The surface in question is a stretch of β-strands and adjoining loops on a cupin, a protein from a family known for its barrel-shaped fold. Leucine, isoleucine and valine side chains lie exposed here among charged ones, many of them lysines.

The target sequence, which may be one domain of the full protein, is: MEITIKQLDEKEFHKLGIKNWPIWEKEISKFSWNYENEEQCYFIEGDATVLAKGNIYKIKKGDFVIFPKGLSTRWVILEPVKKHYKM

The starting design is a 67-residue minibinder: SARAVLQVPAPKTEAEEDRVVDALMSLSSEEGATAYREYLEDPSRVPPELQEVFRVDRAVDEAERAQ

The predicted pose of the binder on its target:
């Protein structure tokens, strides 16, 4: 159960219909988040560090990220985040 | 595409994680850049909490440069 971070090619991006997913925005901040459900995210803007299961994940603009169901995380947002998400 | 998977080991306990989070939030963007340059010259010049984060940042930078 690990966070997945990858970059999508144009074909995959359009196939997933990401532009139709809702938007989430968050200012510079820190918080804990527990994923009761899997969440898929596409980061439009931002600089975020996520700590989970003894790992550090650096997330930036253009990253496609999958947070698995049941994961407990700590977030540090260093530049305001804007992302598409789907639960 | 080469940047996709940089998951680097990090603090093992909640207390260690709290210290890392607090250290990150205490730095302005300028202070962070200065500390990272110090880290690249000699990792021991920065507090342990930041060494792990900067190790991840260096790995990301190196992966992007290798493209």
């Amino acid at each position: 159960m690990e966070i997945t971070i990858k970059q999508l090619d144009e074909k995959e991006f359009h196939k997933l219909g990401i532009k139709n997913w809702p938007i989430w925005e968050k200012e510079i901040s820190k918080f804990s988040w527990n994923y009761e459900n899997e969440e898929q995210c596409y980061f439009i803007e931002g600089d975020a560090t996520v700590l989970a299961k003894g790992n550090i994940y650096k997330i930036k603009k253009g990253d496609f990220v999958i947070f698995p169901k049941g994961l407990s995380t700590r977030w540090v947002i260093l530049e305001p985040v804007k992302k598409h998400y789907k639960m | 595409s080469a940047r996709a998977v940089l998951q680097v080991p990090a603090p093992k306990t909640e207390a260690e994680e709290d210290r890392v989070v607090d250290a990150l939030m205490s730095l302005s963007s300028e202070e962070g850049a200065t500390a990272y340059r110090e880290y690249l010259e000699d990792p021991s010049r920065v507090p342990p909490e930041l060494q792990e984060v900067f190790r991840v940042d260096r790995a990301v930078d190196e992966a992007e440069r290798a493209q």

Every structure and outcome here is computed from models of the two proteins together, and none is measured. Each trial makes one substitution in the incumbent, the best design so far.

What happens with Ala4→Gln, in the binder's opening loop? The starting design has no reliable placement on the target, so the alanine has no known partners. The substitution is predicted to impair binding. The variant cannot be placed reliably either, leaving no contacts to explain the result.

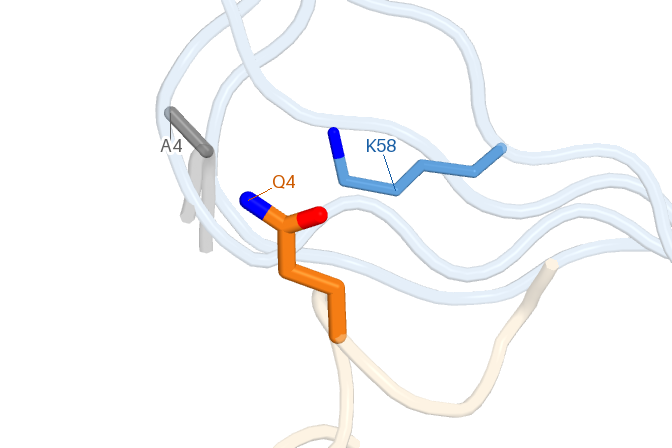
Ala4→Gln near target Lys58, with the old binder laid onto the new pose; close-ups show the old side chain in gray, the new one in orange and target residues in blue. The close-ups each come from a single predicted structure, whose polar contacts are dashed; the text goes by what most predictions agree on, which may be fewer bonds.

What does reversing a charge in the binder's third helix do? Glu52→Arg replaces a glutamate whose contacts are likewise unknown. The variant underperforms in silico. Its position on the target stays uncertain, so no particular charge pairing can be blamed.

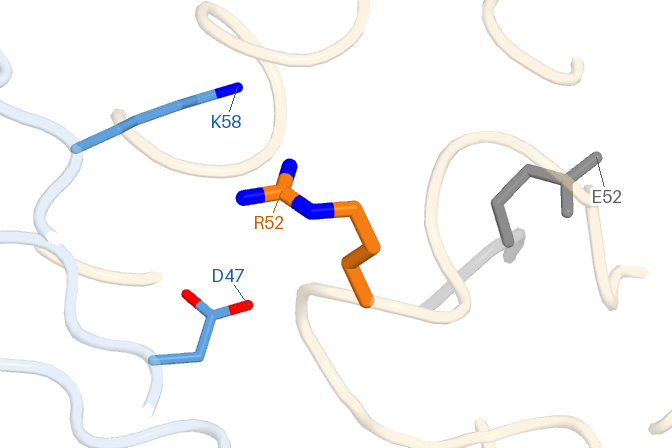
Glu52→Arg with target Asp47 and Lys58, the old binder laid onto the new pose.

How does a larger hydrophobic residue fare near the binder's N-terminus? Ala2→Leu changes a loop alanine with no assignable partner. The result is a poorer predicted binder, again without a trustworthy pose to suggest why. The starting design stays in place.

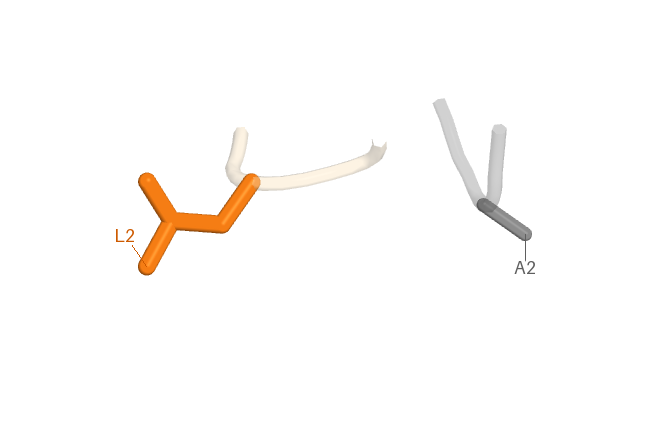
Ala2→Leu, with the old binder laid onto the new pose and no target residue close enough to draw.

What if a side chain is removed farther along that loop? Ala10→Gly takes the methyl group from another alanine with undefined contacts. This is predicted to improve binding, and the variant becomes the incumbent. The binder now has a credible pose, in which Gly10 forms a backbone-to-backbone hydrogen bond with target Gly54. Glycine reaches backbone angles that are difficult for alanine, which may let the loop fit against the target.

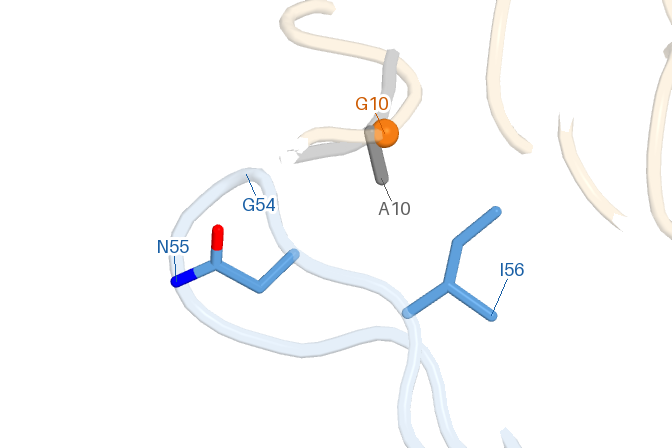
Ala10→Gly with target Gly54, Asn55 and Ile56.

Does an extra carbon matter in the third helix? Val56→Ile enlarges a binder residue that rests against target Ile56 and Lys58. Predicted binding is about the same, so valine stays. The isoleucine keeps only the contact with target Ile56, while binder Leu6 meets target Lys58 and binder Pro11 and Val20 meet target Leu51. These shifts may roughly cancel.

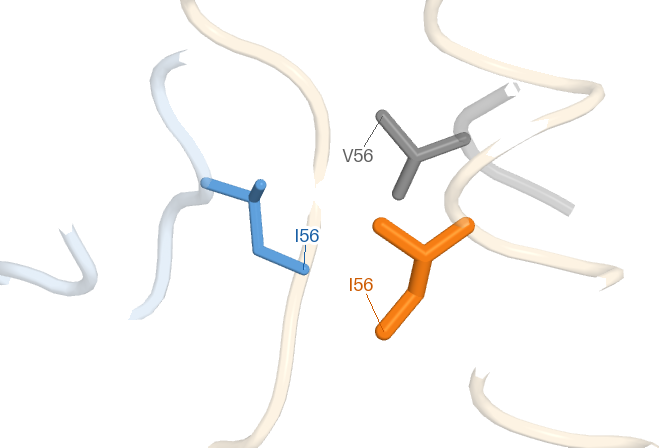
Binder Val56→Ile beside target Ile56, the old binder laid onto the new pose.

How does the opening loop respond to Val8→Gln? The valine's backbone is hydrogen-bonded to that of target Ile56. The variant is inferior by the score, and it no longer docks convincingly. Although the bond uses only main-chain atoms, β-branched valine favors an extended conformation and probably helps line those atoms up.

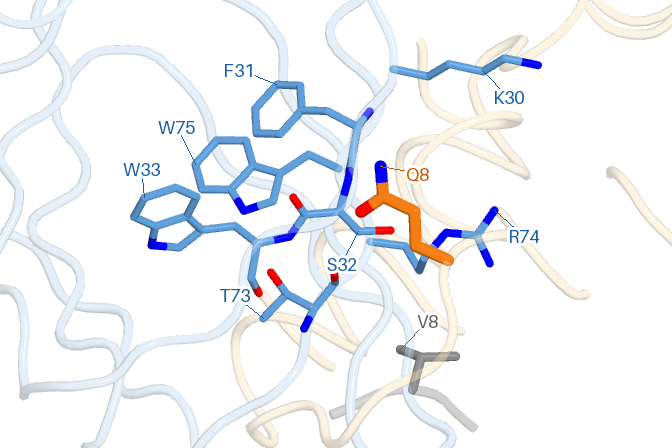
Val8→Gln laid onto the earlier design's pose, with target Lys30, Phe31, Ser32, Trp33, Thr73, Arg74 and Trp75.

What about an uncharged residue at binder position 52? Glu52→Met replaces a glutamate that only grazes target Ile56. The variant outperforms the incumbent in silico by a wide margin and takes its place. Methionine also just grazes Ile56, though binder Pro11 now settles against target Leu51. Direct contact hardly explains so large a gain; perhaps a flexible nonpolar chain suits this hydrophobic edge, or the binder's own fold, better than a charged one.

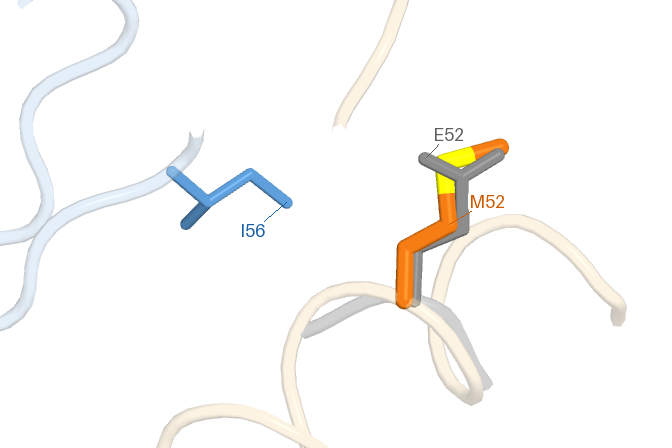
Glu52→Met beside target Ile56.

Does the length of an acidic side chain count? Asp61→Glu extends a third-helix residue that forms a salt bridge with target Lys60. Predicted binding is essentially unchanged, and aspartate is retained. The glutamate finds no lasting partner on the target, which suggests that this particular bridge contributes little.

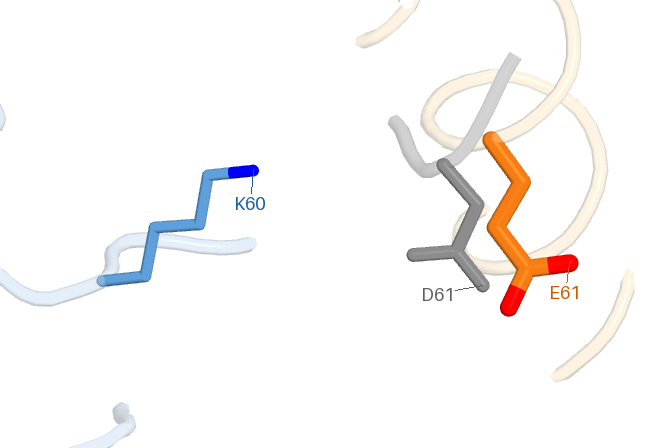
Asp61→Glu with target Lys60.

What comes of Met25→Val in the binder's first helix? The methionine lies across target Ser29, Lys30 and Val76. The substitution is predicted to impair binding. Valine only brushes Lys30 and Val76, and binder Pro11 loses its contact with target Leu51. The shorter, branched side chain probably cannot span the patch that methionine covers.

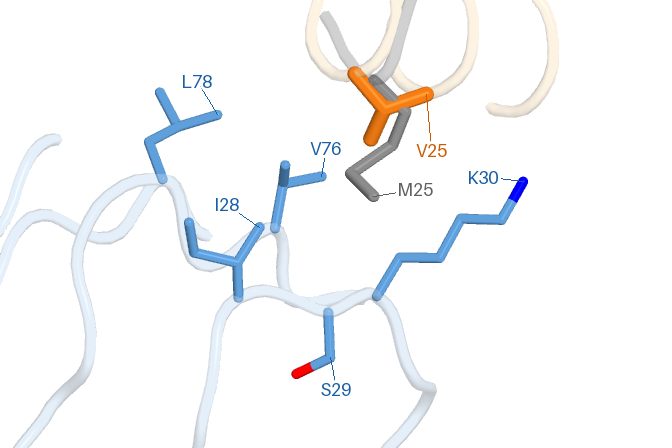
Met25→Val with target Ile28, Ser29, Lys30, Val76 and Leu78.

How does proline compare at binder position 61? Asp61→Pro again replaces the aspartate paired with target Lys60. This variant is a far poorer predicted binder. Proline makes no stable target contact, and binder Gln7 loses a hydrogen bond to target Glu2, although binder Lys12 comes against target Gly54. Since glutamate gave up the same salt bridge without penalty, the likelier cause is proline disturbing the third helix, as it lacks the amide hydrogen that helical bonding uses.

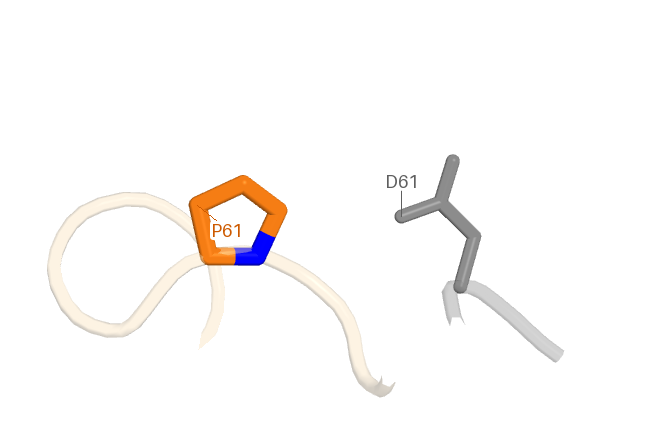
Asp61→Pro, with the old binder laid onto the new pose and no target residue near enough to show.

Does Val5→Leu make a difference in the opening loop? The valine skims target Ile3, Thr4, Ile5 and Tyr57. The two designs are about level by the score, and the incumbent stays. Leucine holds none of those contacts steadily, so they seem to carry little weight.

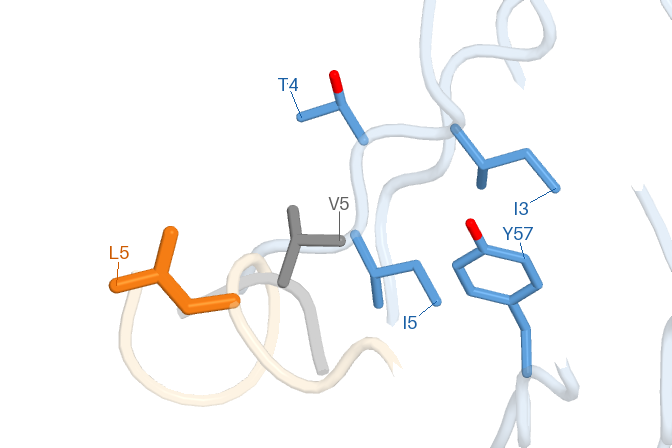
Val5→Leu with target Ile3, Thr4, Ile5 and Tyr57.

What does a polar side chain of similar length do at binder position 25? Met25→Gln replaces the methionine covering target Ser29, Lys30 and Val76. The variant underperforms badly in silico. Glutamine keeps only Lys30, and a new hydrogen bond from binder Ser1 to the backbone of target Gln7 does not compensate. Taken with the valine result, this suggests that the site needs both reach and hydrophobicity.

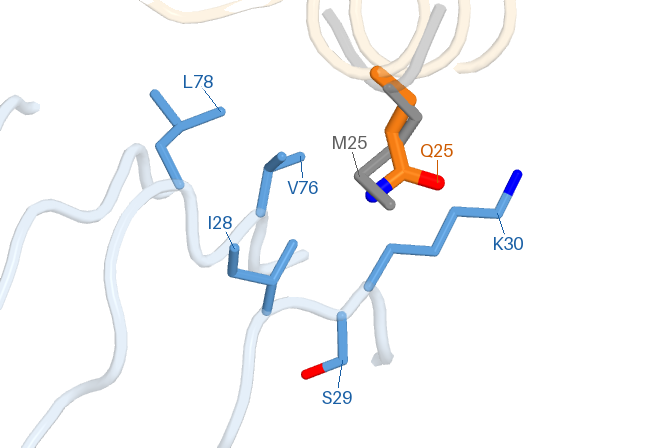
Met25→Gln with target Ile28, Ser29, Lys30, Val76 and Leu78.

How does a compact hydrophobic residue do at binder position 52? Met52→Val shortens a side chain in only glancing contact with target Ile56. The variant is inferior by the score, even though valine sits more firmly against Ile56. Contact with that residue therefore does not explain the ranking. Methionine's flexibility, or its greater ease in a helix, may matter more.

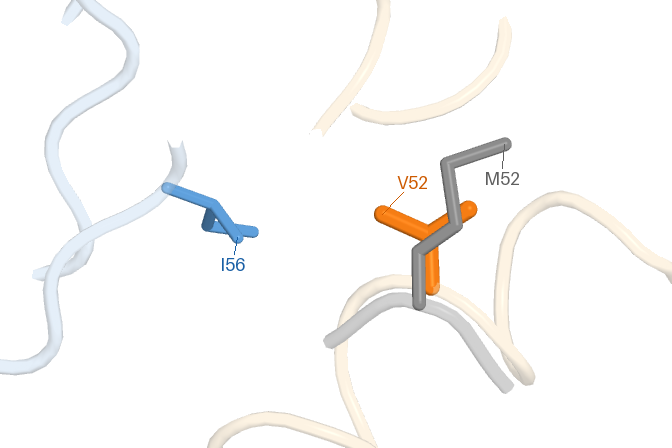
Met52→Val beside target Ile56.

What does an aromatic ring bring to the first helix? Leu24→Phe alters a binder residue nestled against target Thr49, Val76 and Leu78. It is predicted to impair binding. The ring keeps Thr49 and Val76 but trades Leu78 for target Ile56. Binder Leu6 gains packing and a backbone hydrogen bond with target Lys58, and binder Val21 meets target Arg74. Meanwhile, binder Gln7 loses its hydrogen bond to target Glu2, and binder Asp57 its salt bridge to Lys58. The extra bulk seems to push the interface into a less favorable arrangement.

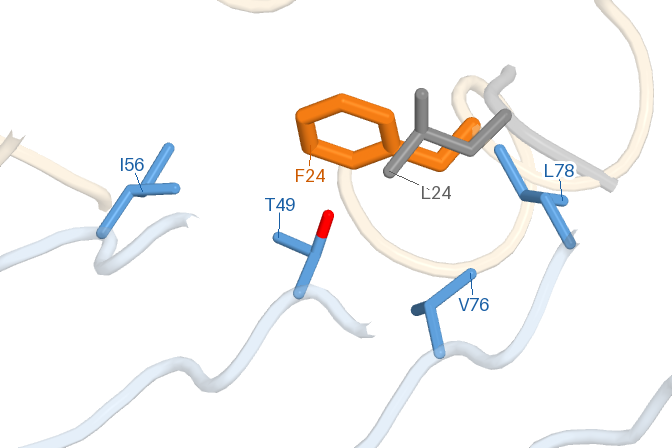
Leu24→Phe with target Thr49, Ile56, Val76 and Leu78.

What about a polar residue near the binder's N-terminus? Ala2→Gln replaces an alanine that lightly brushes target Gln7. The result is a poorer predicted binder. The glutamine makes the same faint contact, so the interface offers no clear explanation.

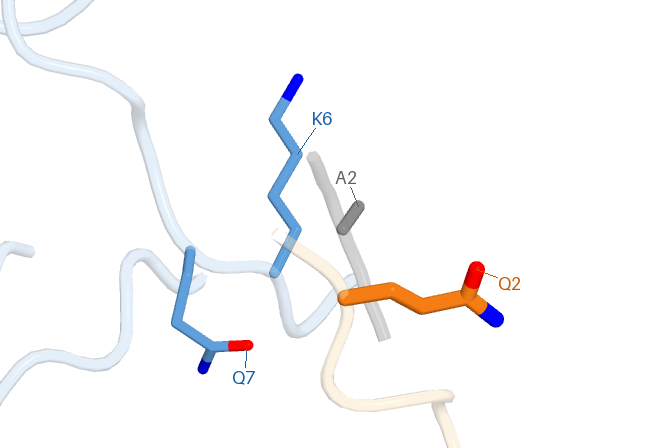
Ala2→Gln with target Lys6 and Gln7.

How does Glu17→Tyr affect the binder's first helix? The glutamate leans on target Leu51 and forms a salt bridge with target Arg74. The variant is far inferior by the score, and its placement on the target becomes uncertain. Glutamate probably does two jobs here, offering its carbon stem to leucine and its charge to arginine, a combination that bulky, neutral tyrosine cannot reproduce.

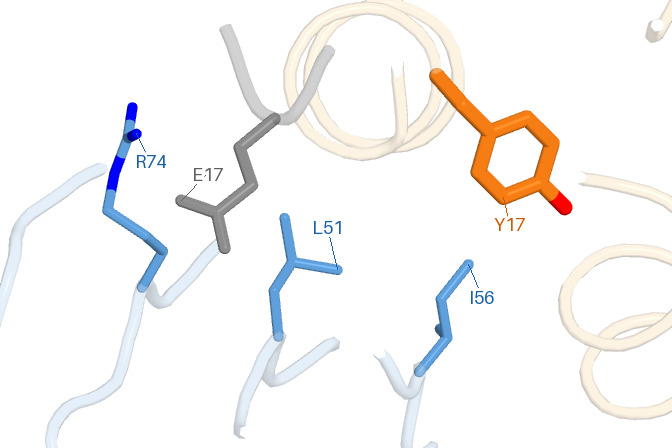
Glu17→Tyr laid onto the earlier design's pose, with target Leu51, Ile56 and Arg74.

What follows from Gly32→Arg in the binder's second helix? The glycine has no consistent contact with the target. The substitution is predicted to improve binding and is carried forward. Arginine lies against target Leu78 and forms a salt bridge with target Glu79, which also gains a hydrogen bond from binder Ser29. A long stem with a positive tip appears well matched to these nonpolar and acidic neighbors, and replacing glycine may also steady the helix.

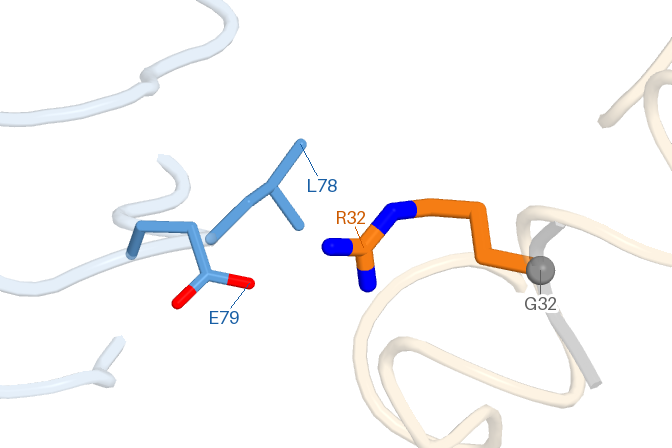
Gly32→Arg with target Leu78 and Glu79.

How does a small polar residue fare at binder position 4? Ala4→Thr changes a loop residue that now just reaches target Ile5. The variant performs about equally in silico, so alanine remains. Threonine has no persistent target contact. Binder Arg32 gains a hydrogen bond to the backbone of target Leu78 while binder Val20 parts from target Leu51, possibly an even trade.

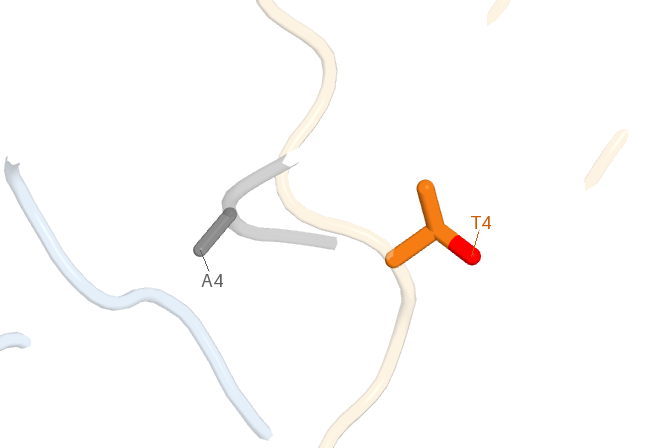
Ala4→Thr, with the old binder laid onto the new pose and no target residue within drawing distance.

Does a longer hydrogen-bonding side chain matter in the second helix? Ser29→Gln replaces the binder serine bonded to target Glu79. Predicted binding hardly moves, and serine is kept. Glutamine preserves the bond and also rests against Glu79, while binder Arg32 bonds to the backbone of target Leu78. The cost of ordering a more flexible side chain may offset these additions.

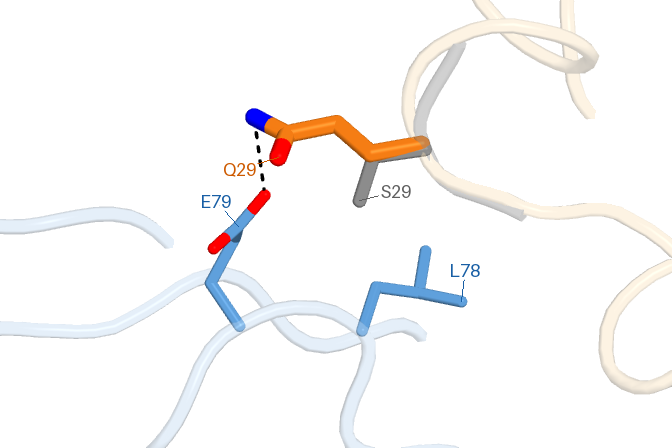
Binder Ser29→Gln with target Leu78 and Glu79.

The best design of the series carries Ala10→Gly, Gly32→Arg and Glu52→Met. It is a far better predicted binder than the start, with a confidently modeled interface.

Its sequence is: SARAVLQVPGPKTEAEEDRVVDALMSLSSEERATAYREYLEDPSRVPPELQMVFRVDRAVDEAERAQ

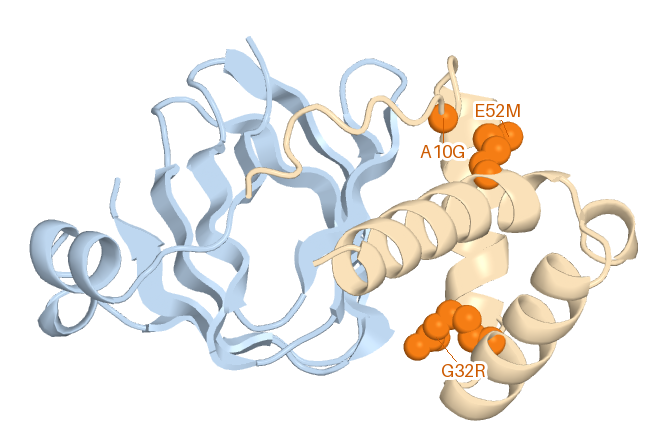
The whole final complex, with the target in pale blue, the binder in pale orange and the side chains that differ from the start as orange spheres.

On this target, the predictions favor a binder loop that pairs with the target's backbone: Val8 with target Ile56, and Gly10 with target Gly54. Beside it, they favor a helix that covers exposed hydrophobic residues, with Leu24 against target Thr49, Val76 and Leu78, and a long, nonpolar Met25 reaching target Ser29, Lys30 and Val76. Methionine is also the preferred residue tried at binder position 52, despite its slight contact.

Around these, the favored design matches charges. Binder Glu17 pairs with target Arg74 and binder Arg32 with target Glu79, each also resting on a target leucine. Binder Asp18, Asp22, Asp57 and Glu64 meet target Arg74, Lys30, Lys58 and Lys60 respectively, though no trial tests them individually.

In the binder, the predictions argue against glutamine at position 8, aromatic rings at 17 or 24, a short or polar residue at 25, and proline at 61 in the third helix. Enlarging residues 2, 4 or 5 brings no predicted benefit, and extra contacts alone do not make a better predicted binder.